# Nanobody designs against bacterial cytidine deaminase

Target, bacterial cytidine deaminase: MKKEFTFSYEHHSSKEELSAAQQKAVSASEEALTKAYAPYSKFKVGAALLLEDNTIILGSNQENKAYPSGLCAERVALFSYGAQKSEHKIKTLAICGDGDLLKDGDIFSPCGGCRQAMAEYTDIQGEPFEIIIKNGDGSFMIFDGIHQLLPFIFGSK

Starting nanobody, numbered sequentially along the chain: QVQLQESGGGLVQTGGSLRLSCKASGRTFRTYAMAWSRQAPGKQREFVASITIRDGITYYSGSVKGRFTVSRDNAKETVYLQMNDLKPEDSAVYYCAAAEQIELPSGAIIRFYWGRGTQVTVSS

A model of the two together, with the target as the first chain:
């Protein structure tokens, strides 16, 4: 019997439709994006963790000529959080991407490694954190946790 | 570029069944995950069902799970949506979509190619 999954998310057309906390996380991810090092793919990604105490931890993708030695924005943020040993849980992870390949109707999807890192930190804190992804047309998708993100990749690699 | 043509929509009574088809042409069908979405008047387009390229893994929205079945026939380059136990709230224009995954070191871009839609109307 084939495995079947239930899938849902929130969609918002503009940043103004988001809550104030969500707007803070998204704006921080956009700031982080400008600090990306992406000379090889020319695709920049920014990530921001918003913690329960409203502090922000940023990440941006840092490419390497040997691609396995690079690190995605989400893992830069998550591993920095882990290294700081914060007593506050993650409330929101906001992610945005930018590059010539991203067109208005496109969606940015985190890589498998980043999805696994999100799952690990969900397990560590004992509850999911919200994930916000900015689409190519400037709209936003909001997921209640990483478990909602898995079906979005639409297939095997 | 892939082109999609939906068919099989129509008028049906509550509790009835319809089977939608989506014929793909252009680029190689086997390179796409395939999906169905729907849009009722005054509402945002919403996800209905999808099926992966190779493994045949299916995903459904909560509102249709158990009643709808998505499948694909790679030889005919066609994706199907079998809709059973239809309800008035299932009335919408149903769109077929092909999803291309463009790999990046930092993730992937998912690009959609949409069909023109087929109307499904469920009367009480």

All structures and binding effects here are computed predictions, not measurements.

## Design 1: Arg54→Tyr and Gly56→Asp

Do these CDR2 replacements improve recognition over the parent sequence, the best nanobody so far?

Result: No, predicted recognition is far worse. Arg54 only grazes target Ser156 in the parent, as Gly56 does target Lys2. The variant has no reliable pose, a loss those light contacts do not explain.

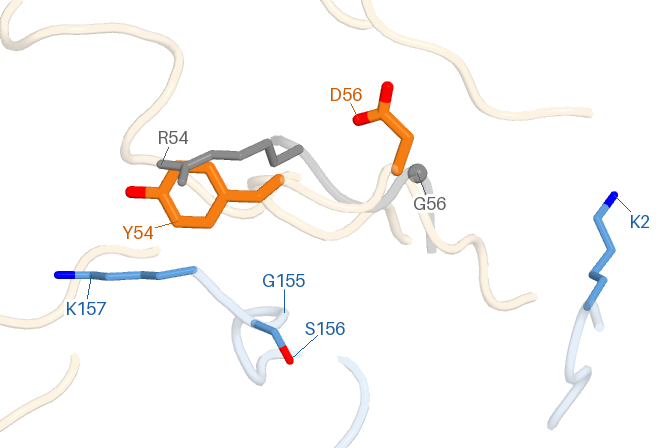
Arg54→Tyr and Gly56→Asp near target Lys2 and Ser156, with old side chains gray, new ones orange and target residues blue. Each close-up shows one of several predicted models, with close polar atoms joined by dashes; some don't hold up in repeat predictions, and the text doesn't count them.

## Design 2: Arg54→Glu and Arg111→Lys

Does this variant hold onto the target as well as before?

Result: No, its predicted hold is far weaker, with no dependable pose. In CDR3, Arg111 forms a salt bridge with target Asp106 and hydrogen-bonds to the backbone of target Leu101. Lysine keeps the charge but may not bridge both, although the charge reversal at binder position 54 could also be responsible.

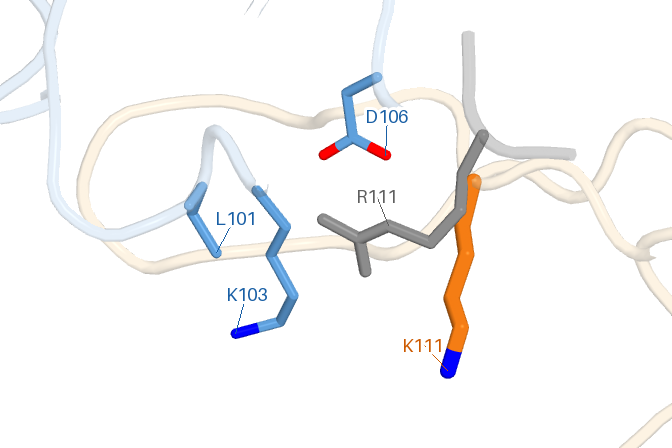
Arg111→Lys, overlaid on the parent's pose, near target Leu101 and Asp106.

## Design 3: Ile57→Leu and Tyr59→Met

Do these CDR2 replacements leave affinity intact?

Result: No, predicted affinity drops sharply, and the pose is uncertain. Both original residues rest against target Phe5, and Tyr59 also meets target Pro151. A flat ring may suit this surface better than flexible methionine, but neither replacement is tested alone.

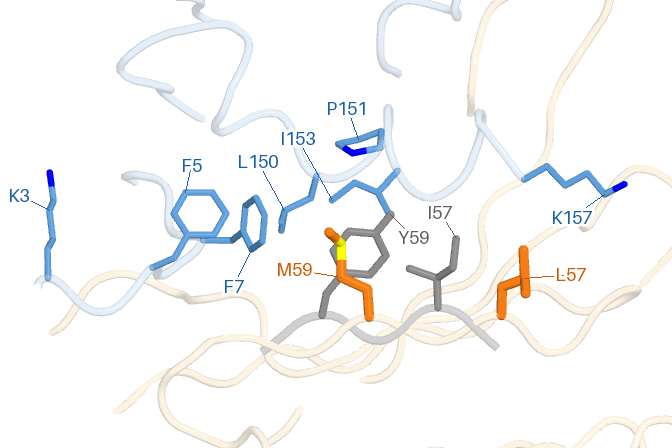
Ile57→Leu and Tyr59→Met near target Phe5 and Pro151.

## Design 4: Thr58→Leu and Ala99→Val

Does the nanobody become less sticky toward the target?

Result: No, it is predicted to become stickier. In CDR2, Leu58 keeps threonine's backbone hydrogen bonding to target Phe5, extends it to Lys3, and lies against Lys2 and Glu4. In CDR3, Val99 contacts target Phe152, whereas alanine met Phe154. Either larger hydrophobic side chain could help, and both carry forward into the new parent sequence.

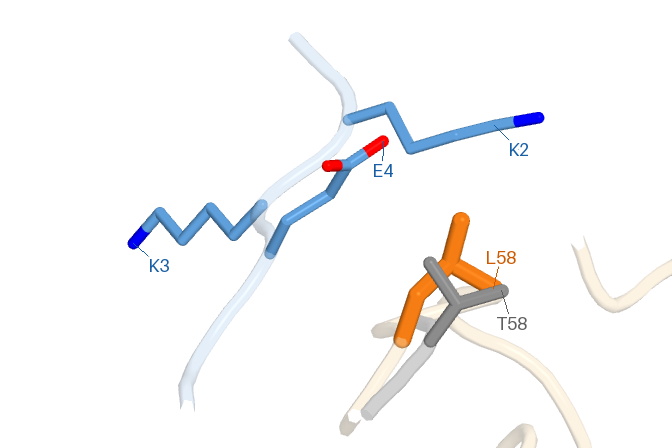
Thr58→Leu beside target Lys2, Lys3 and Glu4.

## Design 5: Tyr59→Arg and Arg111→Gly

Does this pair improve recognition?

Result: No, predicted recognition worsens greatly, and no credible pose emerges. Arginine brings charge to the nonpolar target residues Phe5 and Pro151, while glycine cannot form the salt bridge to target Asp106. Either could be costly.

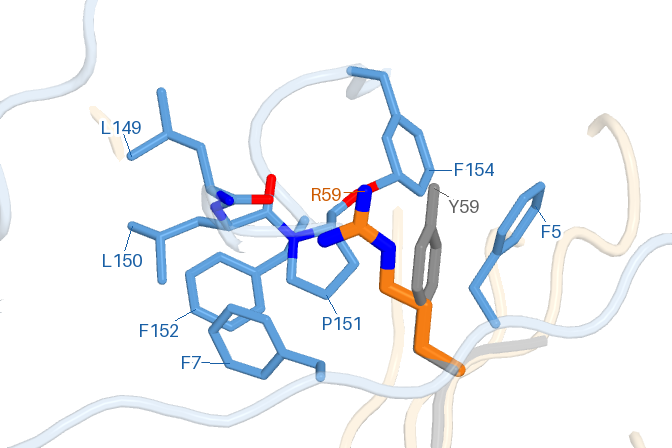
Tyr59→Arg, overlaid on the parent's pose, near target Phe5 and Pro151.

## Design 6: Leu104→Thr and Ala108→Leu

Does this CDR3 variant hold on as well as before?

Result: Yes, about as well in the prediction, so the parent stays. Thr104 only brushes target Phe43, which leucine pressed against. Leu108 keeps the backbone bond to target Ser109 and reaches Ile153, so a loss and a gain may cancel.

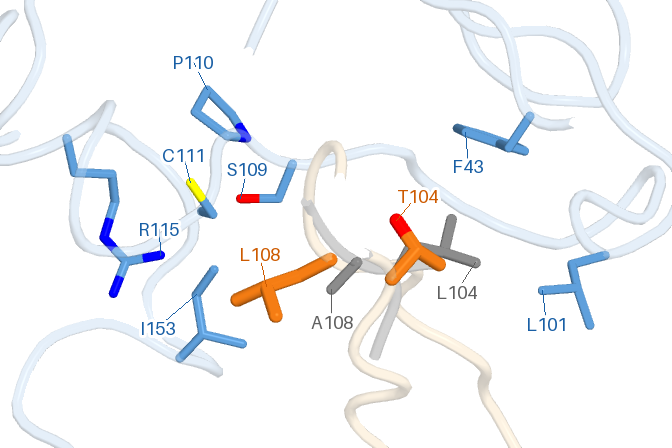
Leu104→Thr and Ala108→Leu near target Phe43, Ser109 and Ile153.

## Design 7: Gln101→Glu and Ser106→Gly

Do these CDR3 replacements leave affinity intact?

Result: Yes, predicted affinity is essentially unchanged, and neither is kept. Gln101 skims target Ile153 and Phe154, whereas glutamate hydrogen-bonds to the backbone of target Ser156. Gly106, like serine, makes only glancing contacts, and neighbouring binder Pro105 loses target Tyr67. The new bond brings no net benefit here.

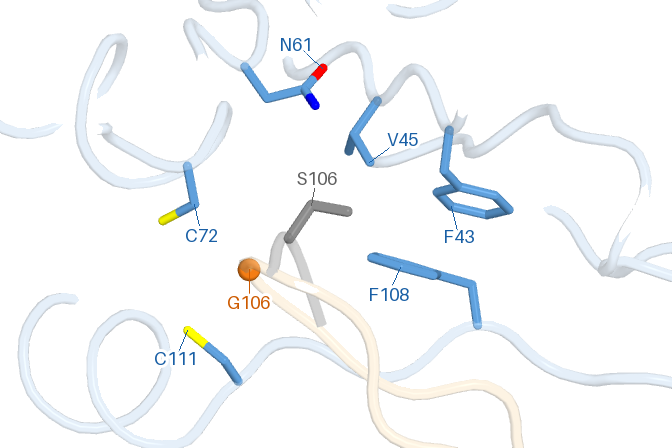
Ser106→Gly near target Cys72, Phe108 and Cys111.

## Design 8: Ile53→Tyr and Ile57→Val

Does this CDR2 pair make the nanobody less sticky?

Result: No, it is predicted to be about equally sticky, and the parent stands. Tyr53 loses isoleucine's contact with target Ser156, while the smaller Val57 still meets target Lys3 and Phe5. Neither isoleucine appears essential.

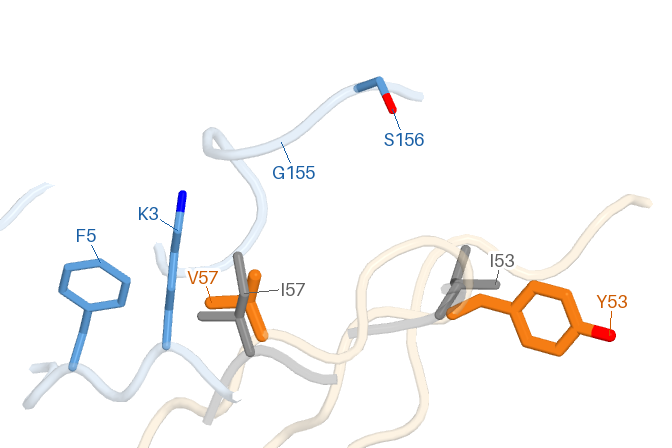
Ile53→Tyr and Ile57→Val near target Lys3, Phe5 and Ser156.

## Design 9: Tyr59→Leu and Ile109→Lys

Do these replacements improve recognition?

Result: No, predicted recognition is much poorer, without a trustworthy pose. In CDR3, Ile109 nestles among target Phe43, Leu101, Leu102 and Asp106, a mostly greasy patch likely to disfavor lysine. Leu59 also lacks the ring that lay against target Phe5 and Pro151, so the cause is ambiguous.

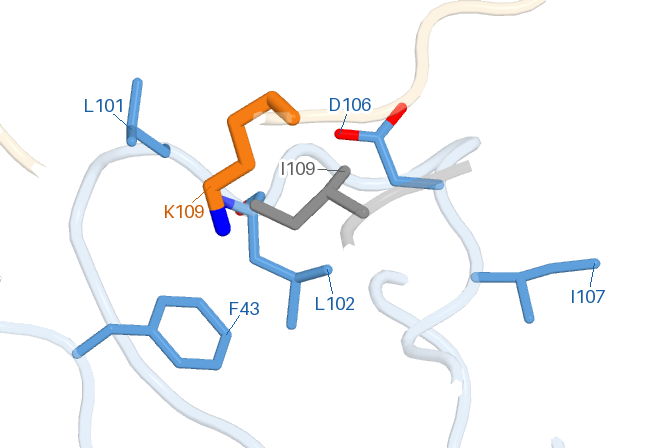
Ile109→Lys, overlaid on the parent's pose, near target Phe43, Leu101 and Leu102.

## Design 10: Gly107→Ala and Phe112→Gly

Does this CDR3 variant hold on as well as before?

Result: No, it is predicted to hold on less well. Ala107 firms up glycine's faint contact with target Phe108, but Gly112 gives up phenylalanine's packing against target Ile107 and Phe152, and the pose shifts. Losing the ring plausibly outweighs adding a methyl group, though alanine might also strain the loop.

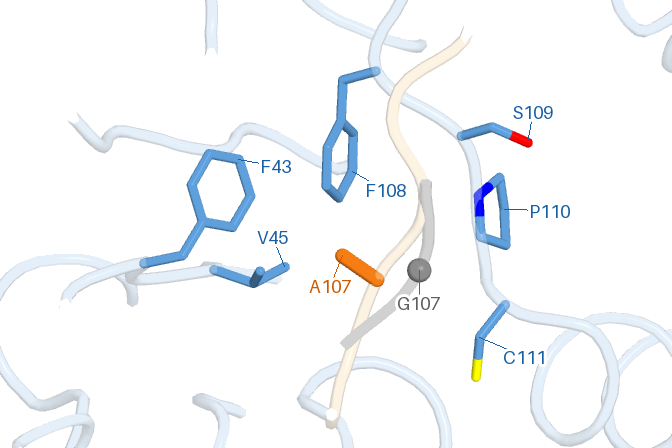
Gly107→Ala beside target Phe108 and Ser109.

## Design 11: Gly56→Asp and Leu104→Phe

Does this pair leave affinity intact?

Result: Predicted affinity actually increases, and both replacements join the parent sequence. Asp56 gains backbone hydrogen bonding to target Lys3, and neighbouring binder Asp55 forms a salt bridge with target Lys2. Phe104 keeps leucine's contact with target Phe43 and adds Phe108, suggesting that a ring suits this aromatic patch. The credit cannot be divided, but Asp56, also present in Design 1, is evidently tolerated here.

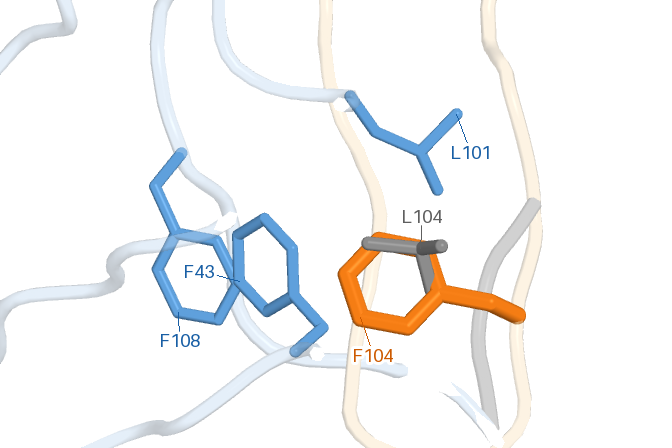
Leu104→Phe beside target Phe43, Leu101 and Phe108.

## Design 12: Ile109→Val and Arg111→Gly

Does this CDR3 pair make the nanobody less sticky?

Result: Yes, far less sticky in the prediction, with no settled pose. Valine offers less bulk to the patch around target Phe43 and Leu102, and glycine removes the side chain that bonds to target Leu101 and Asp106. Both changes may weaken the same stretch of interface.

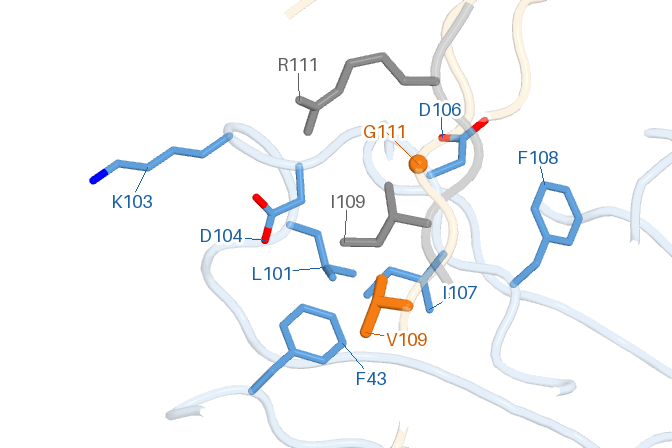
Ile109→Val and Arg111→Gly near target Phe43, Leu101 and Asp106.

## Design 13: Leu58→Ile and Arg111→Ser

Do these replacements improve recognition?

Result: No, predicted recognition falls steeply. Ile58 retains the backbone bonds to target Lys3 and Phe5 but loses packing against Glu4. Ser111 hydrogen-bonds to target Asp106, yet lacks the salt bridge and the bond to target Leu101. Together with the earlier Arg111 variants, this suggests that arginine's combination of reach and charge matters.

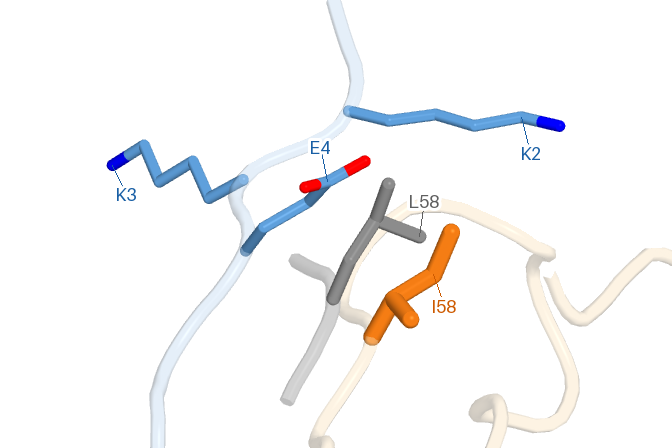
Leu58→Ile beside target Lys2, Lys3 and Glu4.

## Design 14: Ile53→Arg and Ala108→Tyr

Does this variant hold on as well as before?

Result: Yes, its predicted hold is about the same, and the parent remains. Ile53 only skirts target Gly155, whereas arginine lies along target Lys157 and bonds to its backbone. Tyr108 keeps the backbone bond to target Ser109 and adds packing with Cys111 and Arg115. The contacts do not explain why these additions bring no gain.

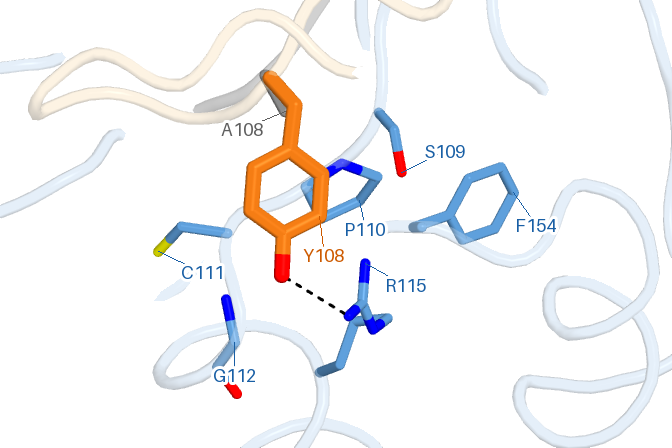
Ala108→Tyr near target Ser109, Cys111 and Arg115.

## Design 15: Ser50→Leu and Arg111→Tyr

Does this pair leave affinity intact?

Result: No, predicted affinity falls greatly, and no convincing pose is found. In CDR2, small Ser50 sits against target Phe152, where leucine may be crowded. Uncharged Tyr111 cannot form the salt bridge with target Asp106, which could by itself account for the loss.

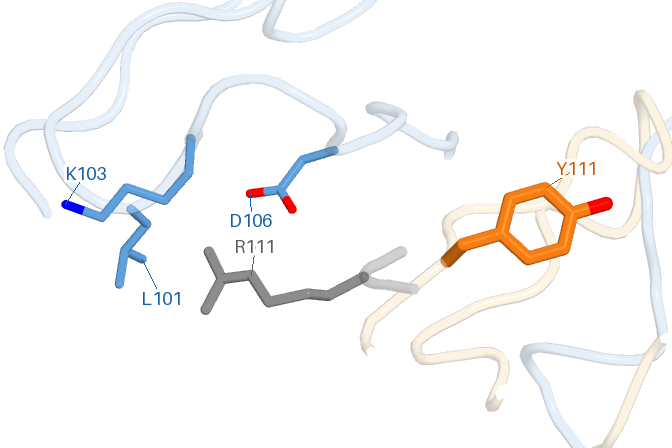
Arg111→Tyr, overlaid on the parent's pose, near target Leu101 and Asp106.

## Design 16: Ile57→Asn and Ser106→Pro

Does the nanobody become less sticky with these replacements?

Result: No, it is predicted to be stickier, and both are kept. Asn57 still lies against target Phe5. Pro106 trades serine's hydrogen bond to target Asn61 for packing against Ser41 and Phe43, and binder framework residue Gln44 gains a bond to target Ser13. Proline may stiffen CDR3 in a useful shape, though its contribution is not isolated.

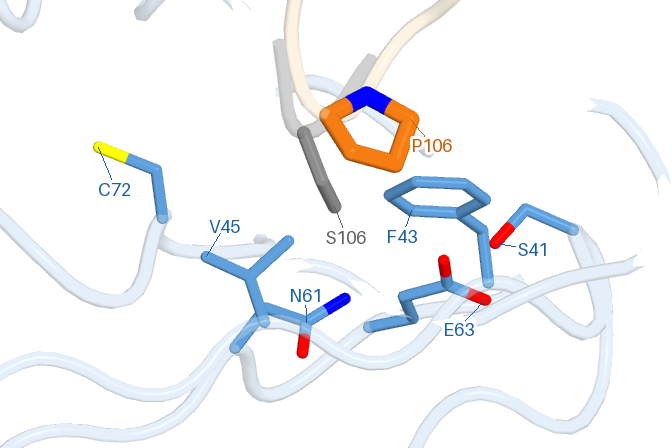
Ser106→Pro near target Ser41, Phe43 and Asn61.

## What this target wants from a binder

Design 16 is the best overall, with a confidently modelled interface and predicted binding far better than at the start. It carries Gly56→Asp, Ile57→Asn, Thr58→Leu, Ala99→Val, Leu104→Phe and Ser106→Pro.

Final sequence: QVQLQESGGGLVQTGGSLRLSCKASGRTFRTYAMAWSRQAPGKQREFVASITIRDDNLYYSGSVKGRFTVSRDNAKETVYLQMNDLKPEDSAVYYCAAVEQIEFPPGAIIRFYWGRGTQVTVSS

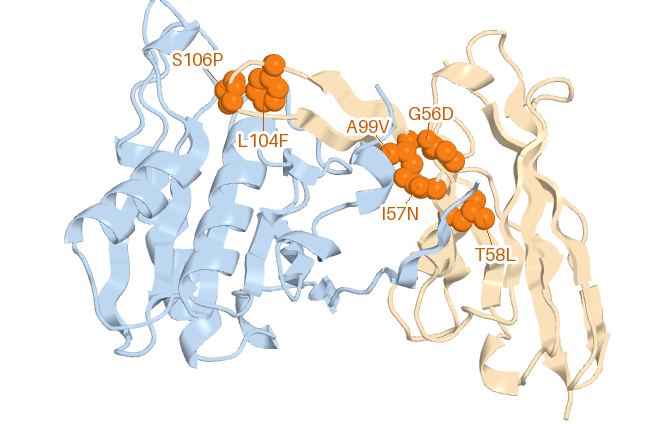
The final complex, with the target pale blue, the nanobody pale orange and side chains that differ from the start as orange spheres.

The predictions favor backbone pairing with two target strands: binder Asp56, Leu58 and Tyr60 along target Lys3 to Phe7, and binder Ala108 and Ile110 along target Ile107 to Ser109.

Around these, they favor hydrophobic side chains. Binder Tyr59 lays its ring against target Phe5, Phe7, Pro151 and Phe152. Binder Phe104, Pro106 and Ile109 surround target Phe43, while binder Val99 meets target Ile153 and binder Phe112 covers target Ile107. Charge is favored where it has a partner: binder Arg111 with target Asp106, and binder Asp55 with target Lys2.

Binder positions 53, 57 and 108 tolerate varied side chains. The predictions argue against replacing Arg111, even with lysine, or Tyr59 or Ile109, and against stripping Phe112 of its ring. Both Arg54 variants also fare badly, despite that residue's minimal contact. Because every replacement comes paired with another, these preferences for individual positions remain inferences.